Mutating a nanobody against a YceI family protein

The starting design is a nanobody modelled against a largely helical patch of a YceI family protein from Cellvibrionales.

Target sequence: MKKLFCAAALALAASGLNALEMDSSRSTLNITSVKNDRFAELFTFEKVAGSIDDASGKATIEIALDSINSGIEIRDERMRKYLFDTAQYKTANFVADVDLESVSALKAGEQQAVELKGELTLNGNTVPMVFQTQVTRLSGGELSVATVTPGFIDVTRHKLAPGIGKLRSLAGLNNISLAVPVTFSVIFK

Starting nanobody: EVQLVESGGGVVQPGGSLRLSCAASGSIFSLSAMAWYRQAPGKQRELVALIEIDGDTWSADSVKGRFTISRVNAKDTVYLQMNSLRPEDTALYYCYMLYDRGGRYGQYWGQGTLVTVSS

The predicted pose of the binder on its target:
């Protein structure tokens, strides 16, 4: 007697990730440097990573400090050496809690304003920081998170004023702003 | 008008030494950061060494301990002393000047001098 094997295809759950991961290739983070009170320039961090833990709602954004790009390579090396000290501090880290219930309820094309309250660790100093963001569910199921207004880093609270002073002196400037606007547009998948 | 003229390139055996020079024209040398870049065949141009207006220096990890950048402001000249040369140091070496002072900005490149390290 032949036994008929019903080959039931076992559907693997292909989408049960414990964390959303940032797509670094579609994610950007910029800072603004203002010199002599009137000359604003955008600098980009080329390597940004992060995750959202879908159990706890802990979001982490990790910024590779050596990935700074000001458009002037010598200035980037100055920032690595004199400002960030990337030989000692490889990353800056922002950690915040996210309301997973409201975010997970977004359907494709829907948006929600989200205030990210968290802490930025930069130069070994952890300081509270807040971002006003818009979260959008993309058609492919990814989350887009973009700042609506800049966040502001007070570099003195991160003990970076001496590094700013060195950069100012090398460039023969009267000042470089100690308040640093930050914007980002990141994709979690 | 700024012109940068490199010299001192050539062919050398592994373990040998070369000294590159770059003479700048114009009046802004002493107010400028000076650097050496290199570009090997099929590779992107890379920063090798940098000297600031105050004499502070930086060098890439690949050349640290072997290459020394220096400047003589009275001669408007920057130097690169290259010791313990390796075949992977073979490249076209460019002098570079950055003037970035008082909100004014200028980047200037030399034509390059070829260094060949052949075994």
């Amino acid at each position: 007697m032949k036994k008929l094997f019903c080959a039931a295809a076992l559907a693997l759950a292909a989408s049960g990730l414990n964390a959303l991961e940032m797509d670094s290739s579609r994610s950007t983070l910029n800072i603004t440097s203002v010199k002599n009170d009137r000359f604003a320039e955008l600098f980009t961090f080329e390597k940004v990573a992060g995750s959202i833990d879908d159990a706890s709602g802990k979001a982490t954004i990790e910024i590779a400090l050596d990935s700074i790009n000001s458009g002037i390579e010598i200035r980037d090396e100055r920032m690595r050496k004199y400002l960030f000290d990337t030989a000692q501090y490889k990353t800056a880290n922002f950690v915040a809690d996210v309301d997973l219930e409201s975010v997970s309820a977004l359907k494709a094309g829907e948006q929600q304003a989200v205030e990210l309250k968290g802490e930025l660790t930069l130069n070994g100093n952890t300081v509270p920081m807040v971002f006003q963001t818009q979260v959008t569910r993309l058609s492919g199921g990814e989350l887009s998170v973009a700042t609506v207004t800049p966040g502001f880093i007070d570099v003195t609270r991160h003990k970076l004023a001496p590094g700013i002073g060195k950069l100012r002196s090398l460039a023969g400037l009267n000042n470089i702003s100690l308040a640093v606007p930050v914007t980002f547009s990141v994709i979690f998948k | 008008e700024v012109q940068l003229v490199e010299s001192g390139g050539g062919v050398v055996q592994p373990g040998g030494s070369l000294r590159l020079s770059c003479a700048a024209s114009g009046s802004i040398f002493s107010l400028s950061a000076m650097a050496w870049y290199r570009q090997a065949p099929g590779k992107q141009r890379e920063l090798v060494a940098l000297i600031e207006i105050d004499g502070d220096t930086w060098s890439a990890d690949s050349v640290k301990g072997r290459f020394t950048i220096s400047r003589v402001n009275a001669k408007d000249t920057v130097y690169l002393q290259m010791n313990s040369l390796r075949p992977e140091d073979t490249a076209l070496y460019y002098c570079y000047m950055l003037y970035d002072r008082g909100g004014r900005y200028g980047q200037y490149w030399g034509q390059g001098t070829l260094v060949t390290v052949s075994s």

All structures here are computer models, and all effects on binding are predicted from them, not measured. Numbering runs sequentially along each chain and follows no antibody scheme.

The binder's Leu47, Leu50, Tyr96 and Leu98 gather around target Ile74, while its Tyr37 and Trp58 hydrogen-bond to target Glu73 and Glu77, respectively. In CDR2, Glu52, Asp54 and Asp56 pair in turn with target Arg78, Lys166 and Lys81. CDR3 lies against target Ile72 and the stretch from Leu170 to Gly172. This design is the first template.

Leu50 to Phe, in CDR2, makes predicted binding stronger. The ring keeps leucine's contact with target Ile74 and also reaches Glu77, although binder Leu47 leaves Ile74. A broader side chain probably covers this helix better. The mutant becomes the template.

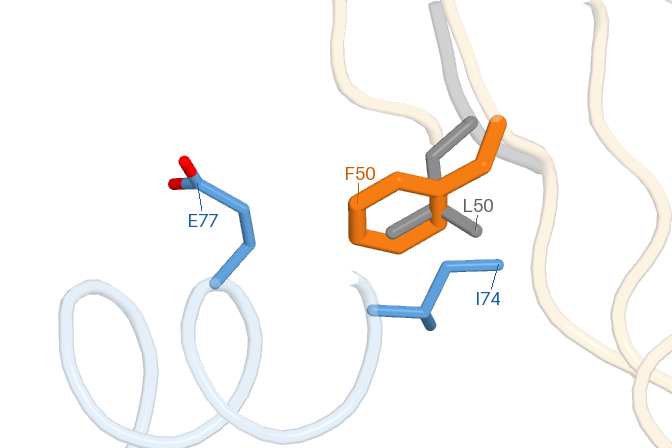
Leu50 to Phe beside target Ile74 and Glu77, with the old side chain gray, the new one orange and target residues blue. Only one of the repeated predictions is pictured each time, with dashes for its possible hydrogen bonds; the discussion ignores those that don't recur across predictions.

For the Ala35 to Leu mutant, in CDR1, the modelled interface binds worse. Leucine presses on target Ile74, which alanine only grazed, but binder Tyr96 loses Ile74 and binder Leu98 loses target Ile72. The added bulk seems to displace useful neighbours.

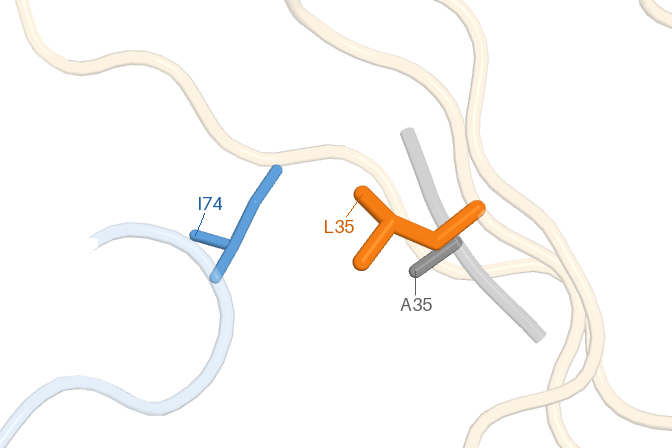
Ala35 to Leu beside target Ile74.

The Tyr96 to Arg form of the binder is predicted to grip the target less tightly. This CDR3 residue trades packing against target Ile74 for a salt bridge with Glu73, and binder Trp58 loses its hydrogen bond to target Glu77. The new charge pair apparently cannot repay those losses.

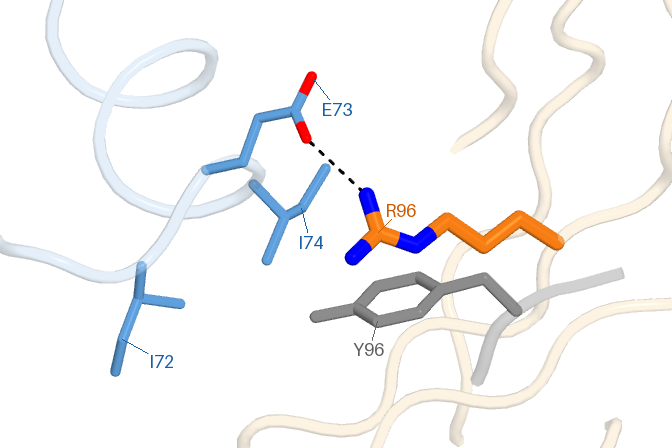
Tyr96 to Arg with target Ile72, Glu73 and Ile74.

Phe50 to Gln appears in the model to impair binding. Glutamine still meets target Ile74 but gives up Glu77. A flexible, polar side chain is probably a poorer cover for this surface than a flat ring.

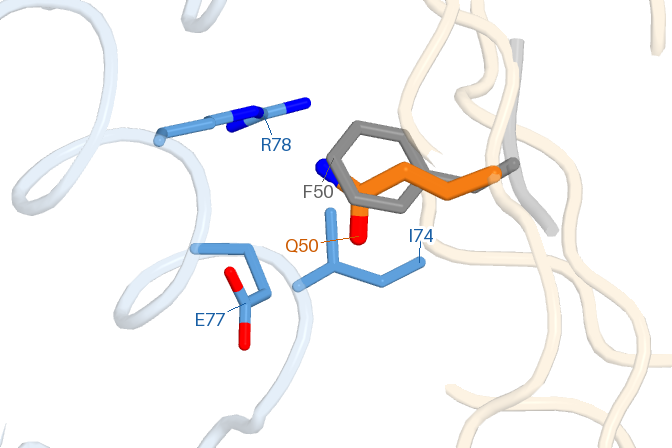
Phe50 to Gln with target Ile74, Glu77 and Arg78.

Judged against the template, the predicted hold of the CDR3 mutant Arg101 to Met is neither firmer nor looser. Arginine hydrogen-bonds to the backbone of target Leu170 and rests on Ala171, whereas methionine only brushes Ala171 and Gly172. Binder Asp100 now lies against Ala171, perhaps compensating. The template keeps Arg101.

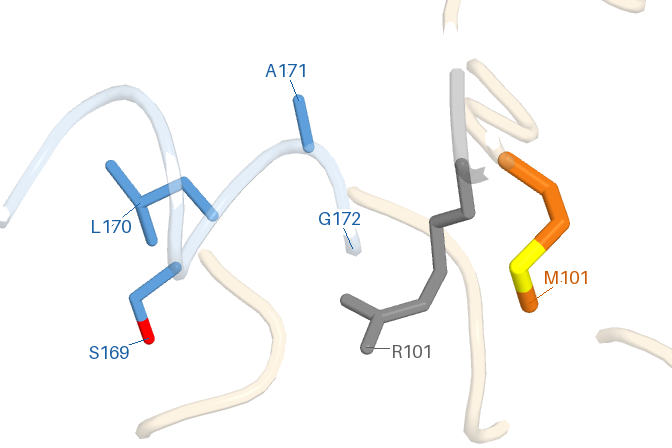
Arg101 to Met with target Ser169, Leu170, Ala171 and Gly172.

Changing Glu52 to Asp in CDR2 is expected to leave the nanobody a stronger binder. The shorter acid keeps the salt bridge to target Arg78 but no longer packs against Arg78 or Leu170. Binder Ile53 and Asp54 settle onto Leu170 instead, which may outweigh a lost backbone hydrogen bond between binder Thr57 and target Lys81. Asp52 is carried forward.

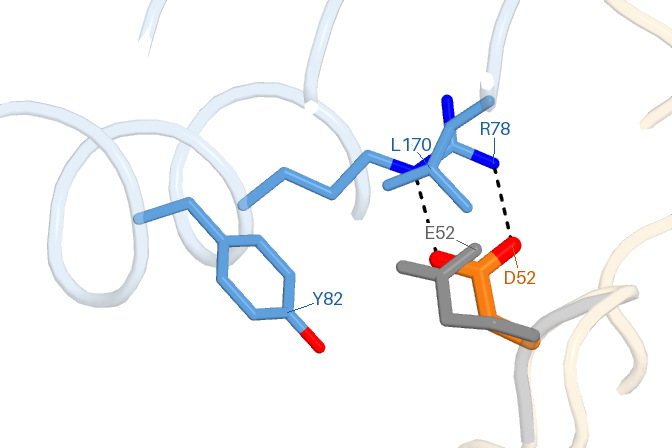
Glu52 to Asp with target Arg78, Tyr82 and Leu170.

Trp58 to Arg, in CDR2, makes computed binding much weaker. Arginine stays against target Glu77 and replaces the hydrogen bond with a salt bridge. Among other shifts, binder Ala33 loses target Ile74 and binder Asp54 loses target Leu170. The rigid indole probably supplies a fit that charge cannot replace.

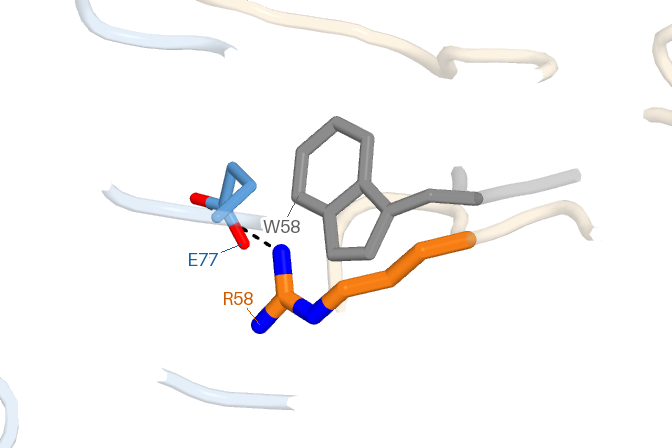
Trp58 to Arg beside target Glu77.

For the Phe50 to Trp mutant, the interface is predicted to bind far worse. Tryptophan keeps target Ile74 and Glu77 and even reaches Tyr82, but binder Trp58 loses its hydrogen bond to Glu77, and binder Ala33 and Asp54 lose their packing. The double ring may be too large to fit without disturbing its neighbours.

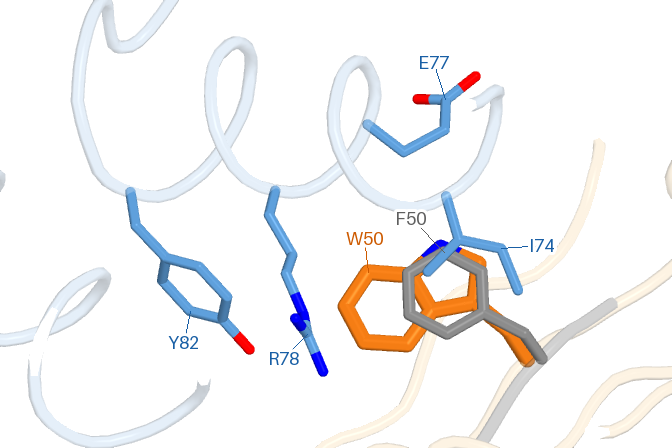
Phe50 to Trp with target Ile74, Glu77, Arg78 and Tyr82.

The Asp100 to Glu form, altered in CDR3, grips the target more tightly in the model. Aspartate only skims the surface, while the longer glutamate forms a salt bridge with target Arg78 and lies against Ala171. The backbone of binder Gly103 gains a hydrogen bond to target Lys35, as binder Arg101 and Gly102 lose theirs to target Leu170 and Ala171. Extra reach likely explains the gain, and Glu100 joins the template.

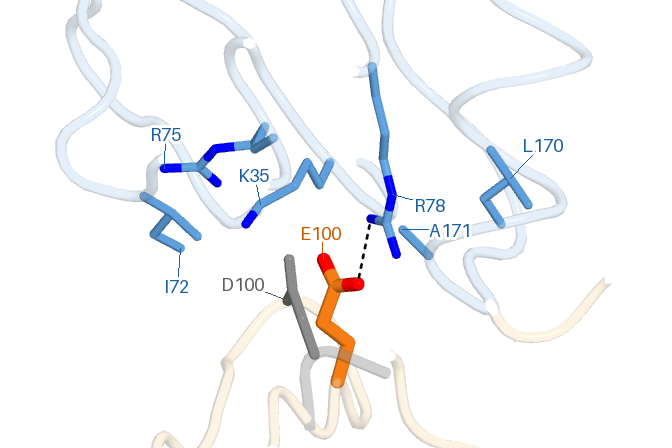
Asp100 to Glu with target Lys35, Ile72, Arg75, Arg78, Leu170 and Ala171.

Phe50 to Pro appears to impair modelled binding. Proline retains target Ile74 but loses Glu77, and the hydrogen bond from binder Gly103 to target Lys35 disappears. Its small ring covers less surface and may also strain the backbone.

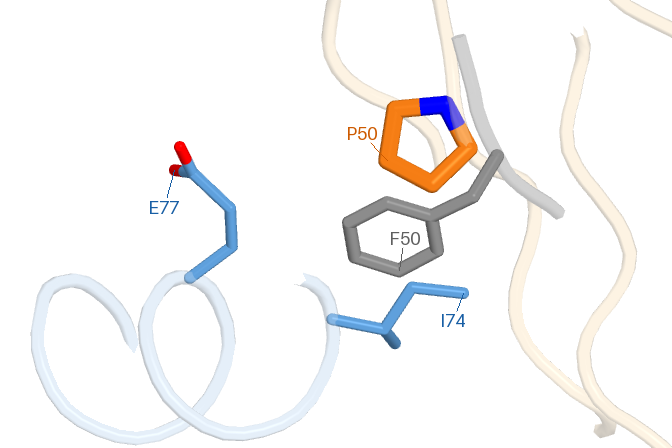
Phe50 to Pro with target Ile74 and Glu77.

Compared with the template, the CDR3 mutant Tyr105 to Glu has a firmer predicted hold. Glutamate preserves tyrosine's contact with target Ile72 and adds salt bridges to Lys35 and Arg75. These attractions seem to outweigh repulsion from nearby target Glu41. This mutant is the new template.

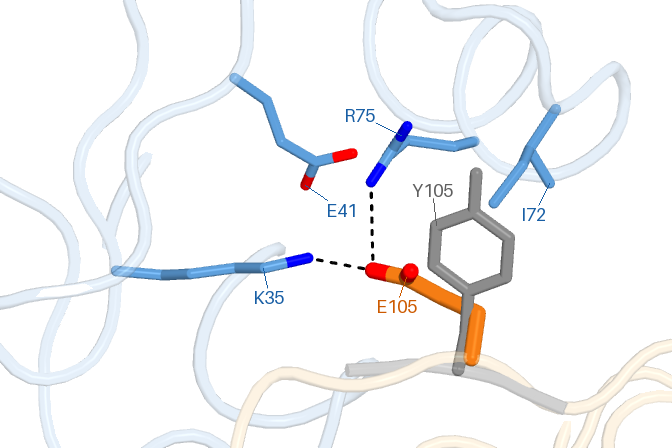
Tyr105 to Glu with target Lys35, Glu41, Ile72 and Arg75.

Changing Trp58 to Arg on this updated template is expected to leave a weaker binder. Tryptophan's packing and hydrogen bond with target Glu77 give way to a salt bridge, and arginine now lies against target Lys81. The like charges there may add to the cost of losing the indole.

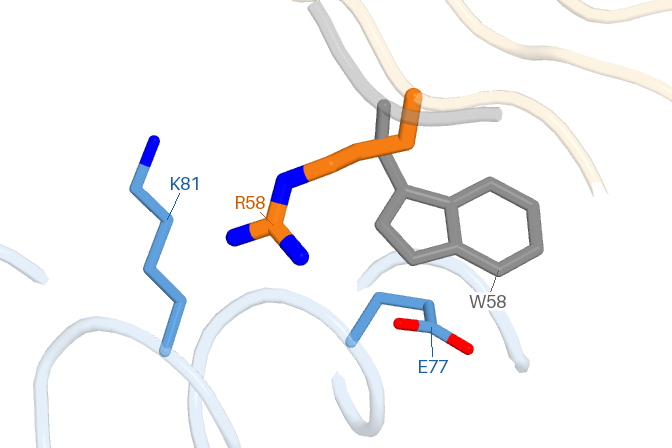
Trp58 to Arg with target Glu77 and Lys81.

Glu100 to Asp, a reversion, makes predicted binding weaker. Binder Arg101 and Gly102 recover their earlier contacts, but the salt bridge to target Arg78 goes, as does binder Gly103's bond to target Lys35. This supports the idea that the acid needs glutamate's length.

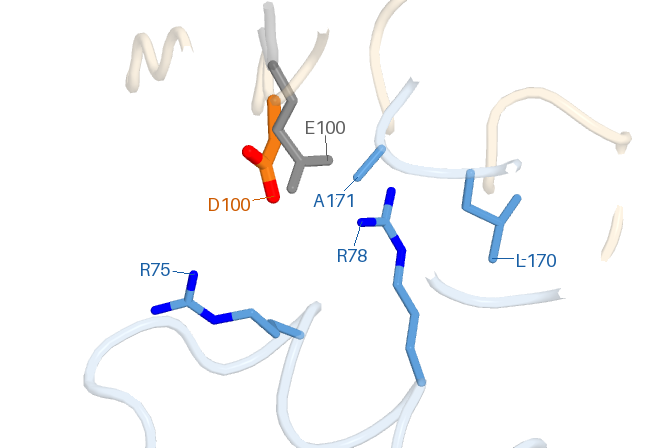
Glu100 to Asp with target Arg75, Arg78, Leu170 and Ala171.

For the Asp56 to Asn mutant, in CDR2, the computed interface binds about as well as before. The neutral amide loses the salt bridge to target Lys81 but keeps the hydrogen bond to Tyr82, and the backbone of binder Gly102 gains one to target Asn36. The charge seems dispensable, though the template retains Asp56.

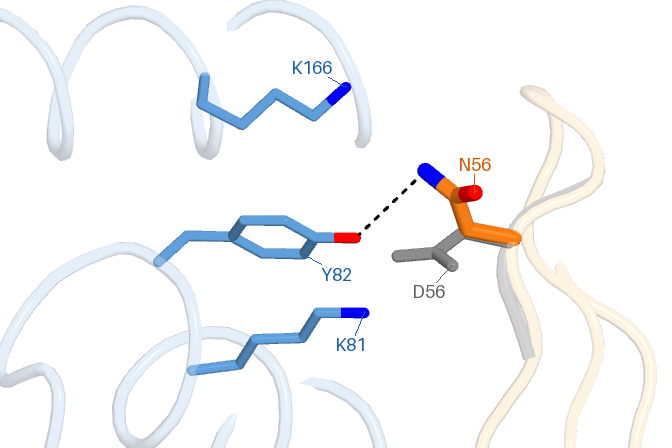
Asp56 to Asn with target Lys81, Tyr82 and Lys166.

The Phe50 to Tyr form is predicted to grip the target about as tightly. Either ring covers target Ile74 and Glu77, so the hydroxyl seems tolerated. New contacts elsewhere, including binder Gln107 against target Ile72, bring no clear benefit, and Phe50 stays.

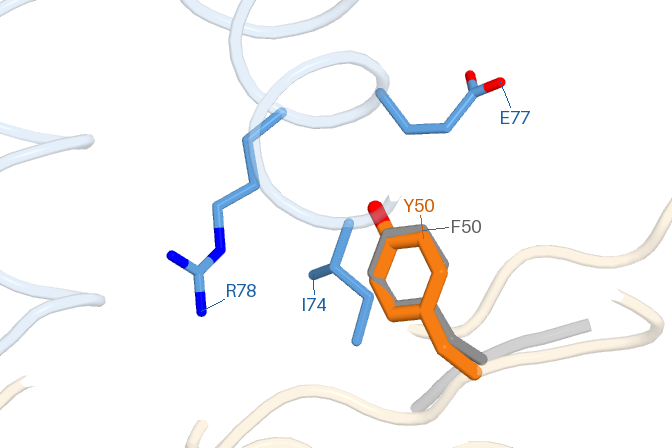
Phe50 to Tyr with target Ile74, Glu77 and Arg78.

Ala33 to Met, in CDR1, appears to impair modelled binding severely. Methionine keeps alanine's contact with target Ile74 and extends to Arg78, while binder Asp54 leaves target Leu170 and binder Trp58 loses its hydrogen bond to target Glu77. Crowding is a plausible cause.

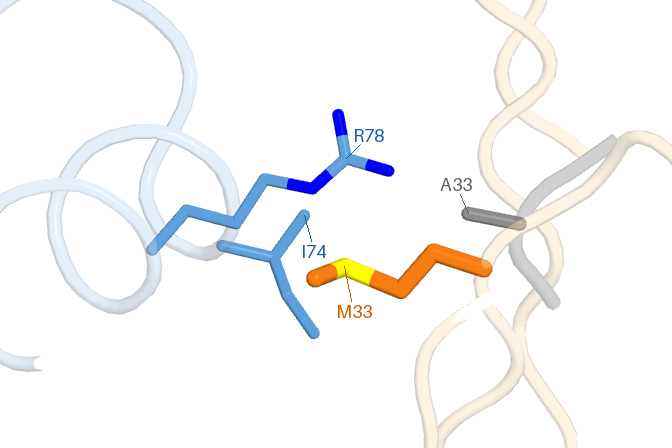
Ala33 to Met with target Ile74 and Arg78.

Against the template, the Phe50 to Glu mutant's predicted hold is far looser. The model cannot place this mutant reliably, so its contacts are unknown. An acid would presumably be ill suited to the ring's place beside the target's nonpolar Ile74 and negatively charged Glu77.

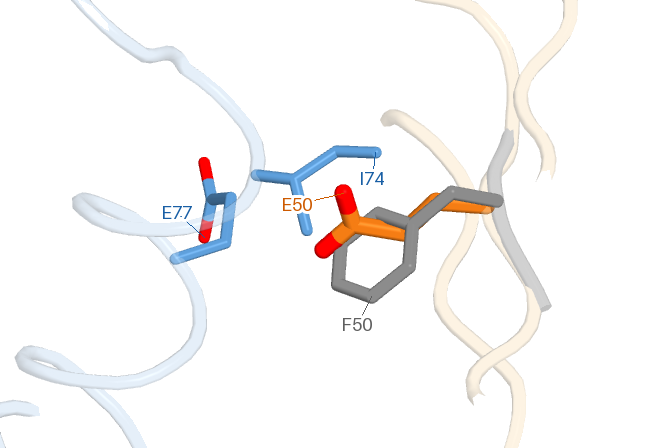
Phe50 to Glu, laid onto the template's pose, with target Ile74 and Glu77.

The best design combines Leu50 to Phe, Glu52 to Asp, Asp100 to Glu and Tyr105 to Glu. It is predicted to bind far better than the starting nanobody, and its interface is modelled with confidence.

Final nanobody: EVQLVESGGGVVQPGGSLRLSCAASGSIFSLSAMAWYRQAPGKQRELVAFIDIDGDTWSADSVKGRFTISRVNAKDTVYLQMNSLRPEDTALYYCYMLYERGGREGQYWGQGTLVTVSS

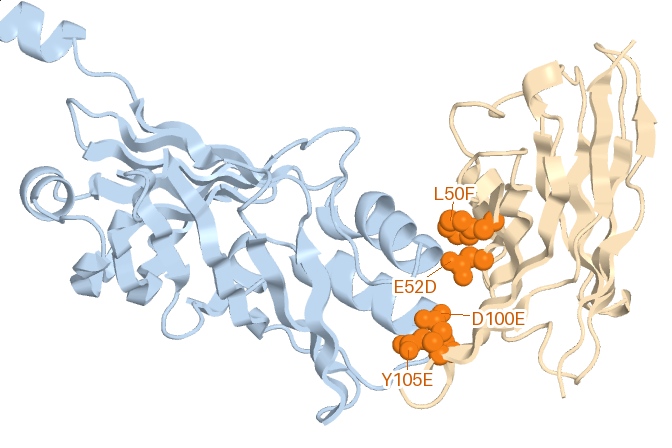
The final complex, with the target pale blue, the binder pale orange and side chains that differ from the start as orange spheres.

The predictions favor a snug nonpolar cover over target Ile74 and its helix. On the binder, that means a single aromatic ring, Phe or Tyr, at position 50, small residues at 33 and 35, Tyr at 96, and Trp at 58 against target Glu77.

Around this core they favor acids of suitable length: a short Asp52 and a longer Glu100 for target Arg78, and Glu105 for target Lys35 and Arg75. The charges at binder positions 56 and 101 seem to matter less. The predictions disfavor extra bulk at 33 or 35, Trp, Pro, Gln or Glu at 50, and giving up the aromatic side chain at 58 or 96 for an arginine salt bridge.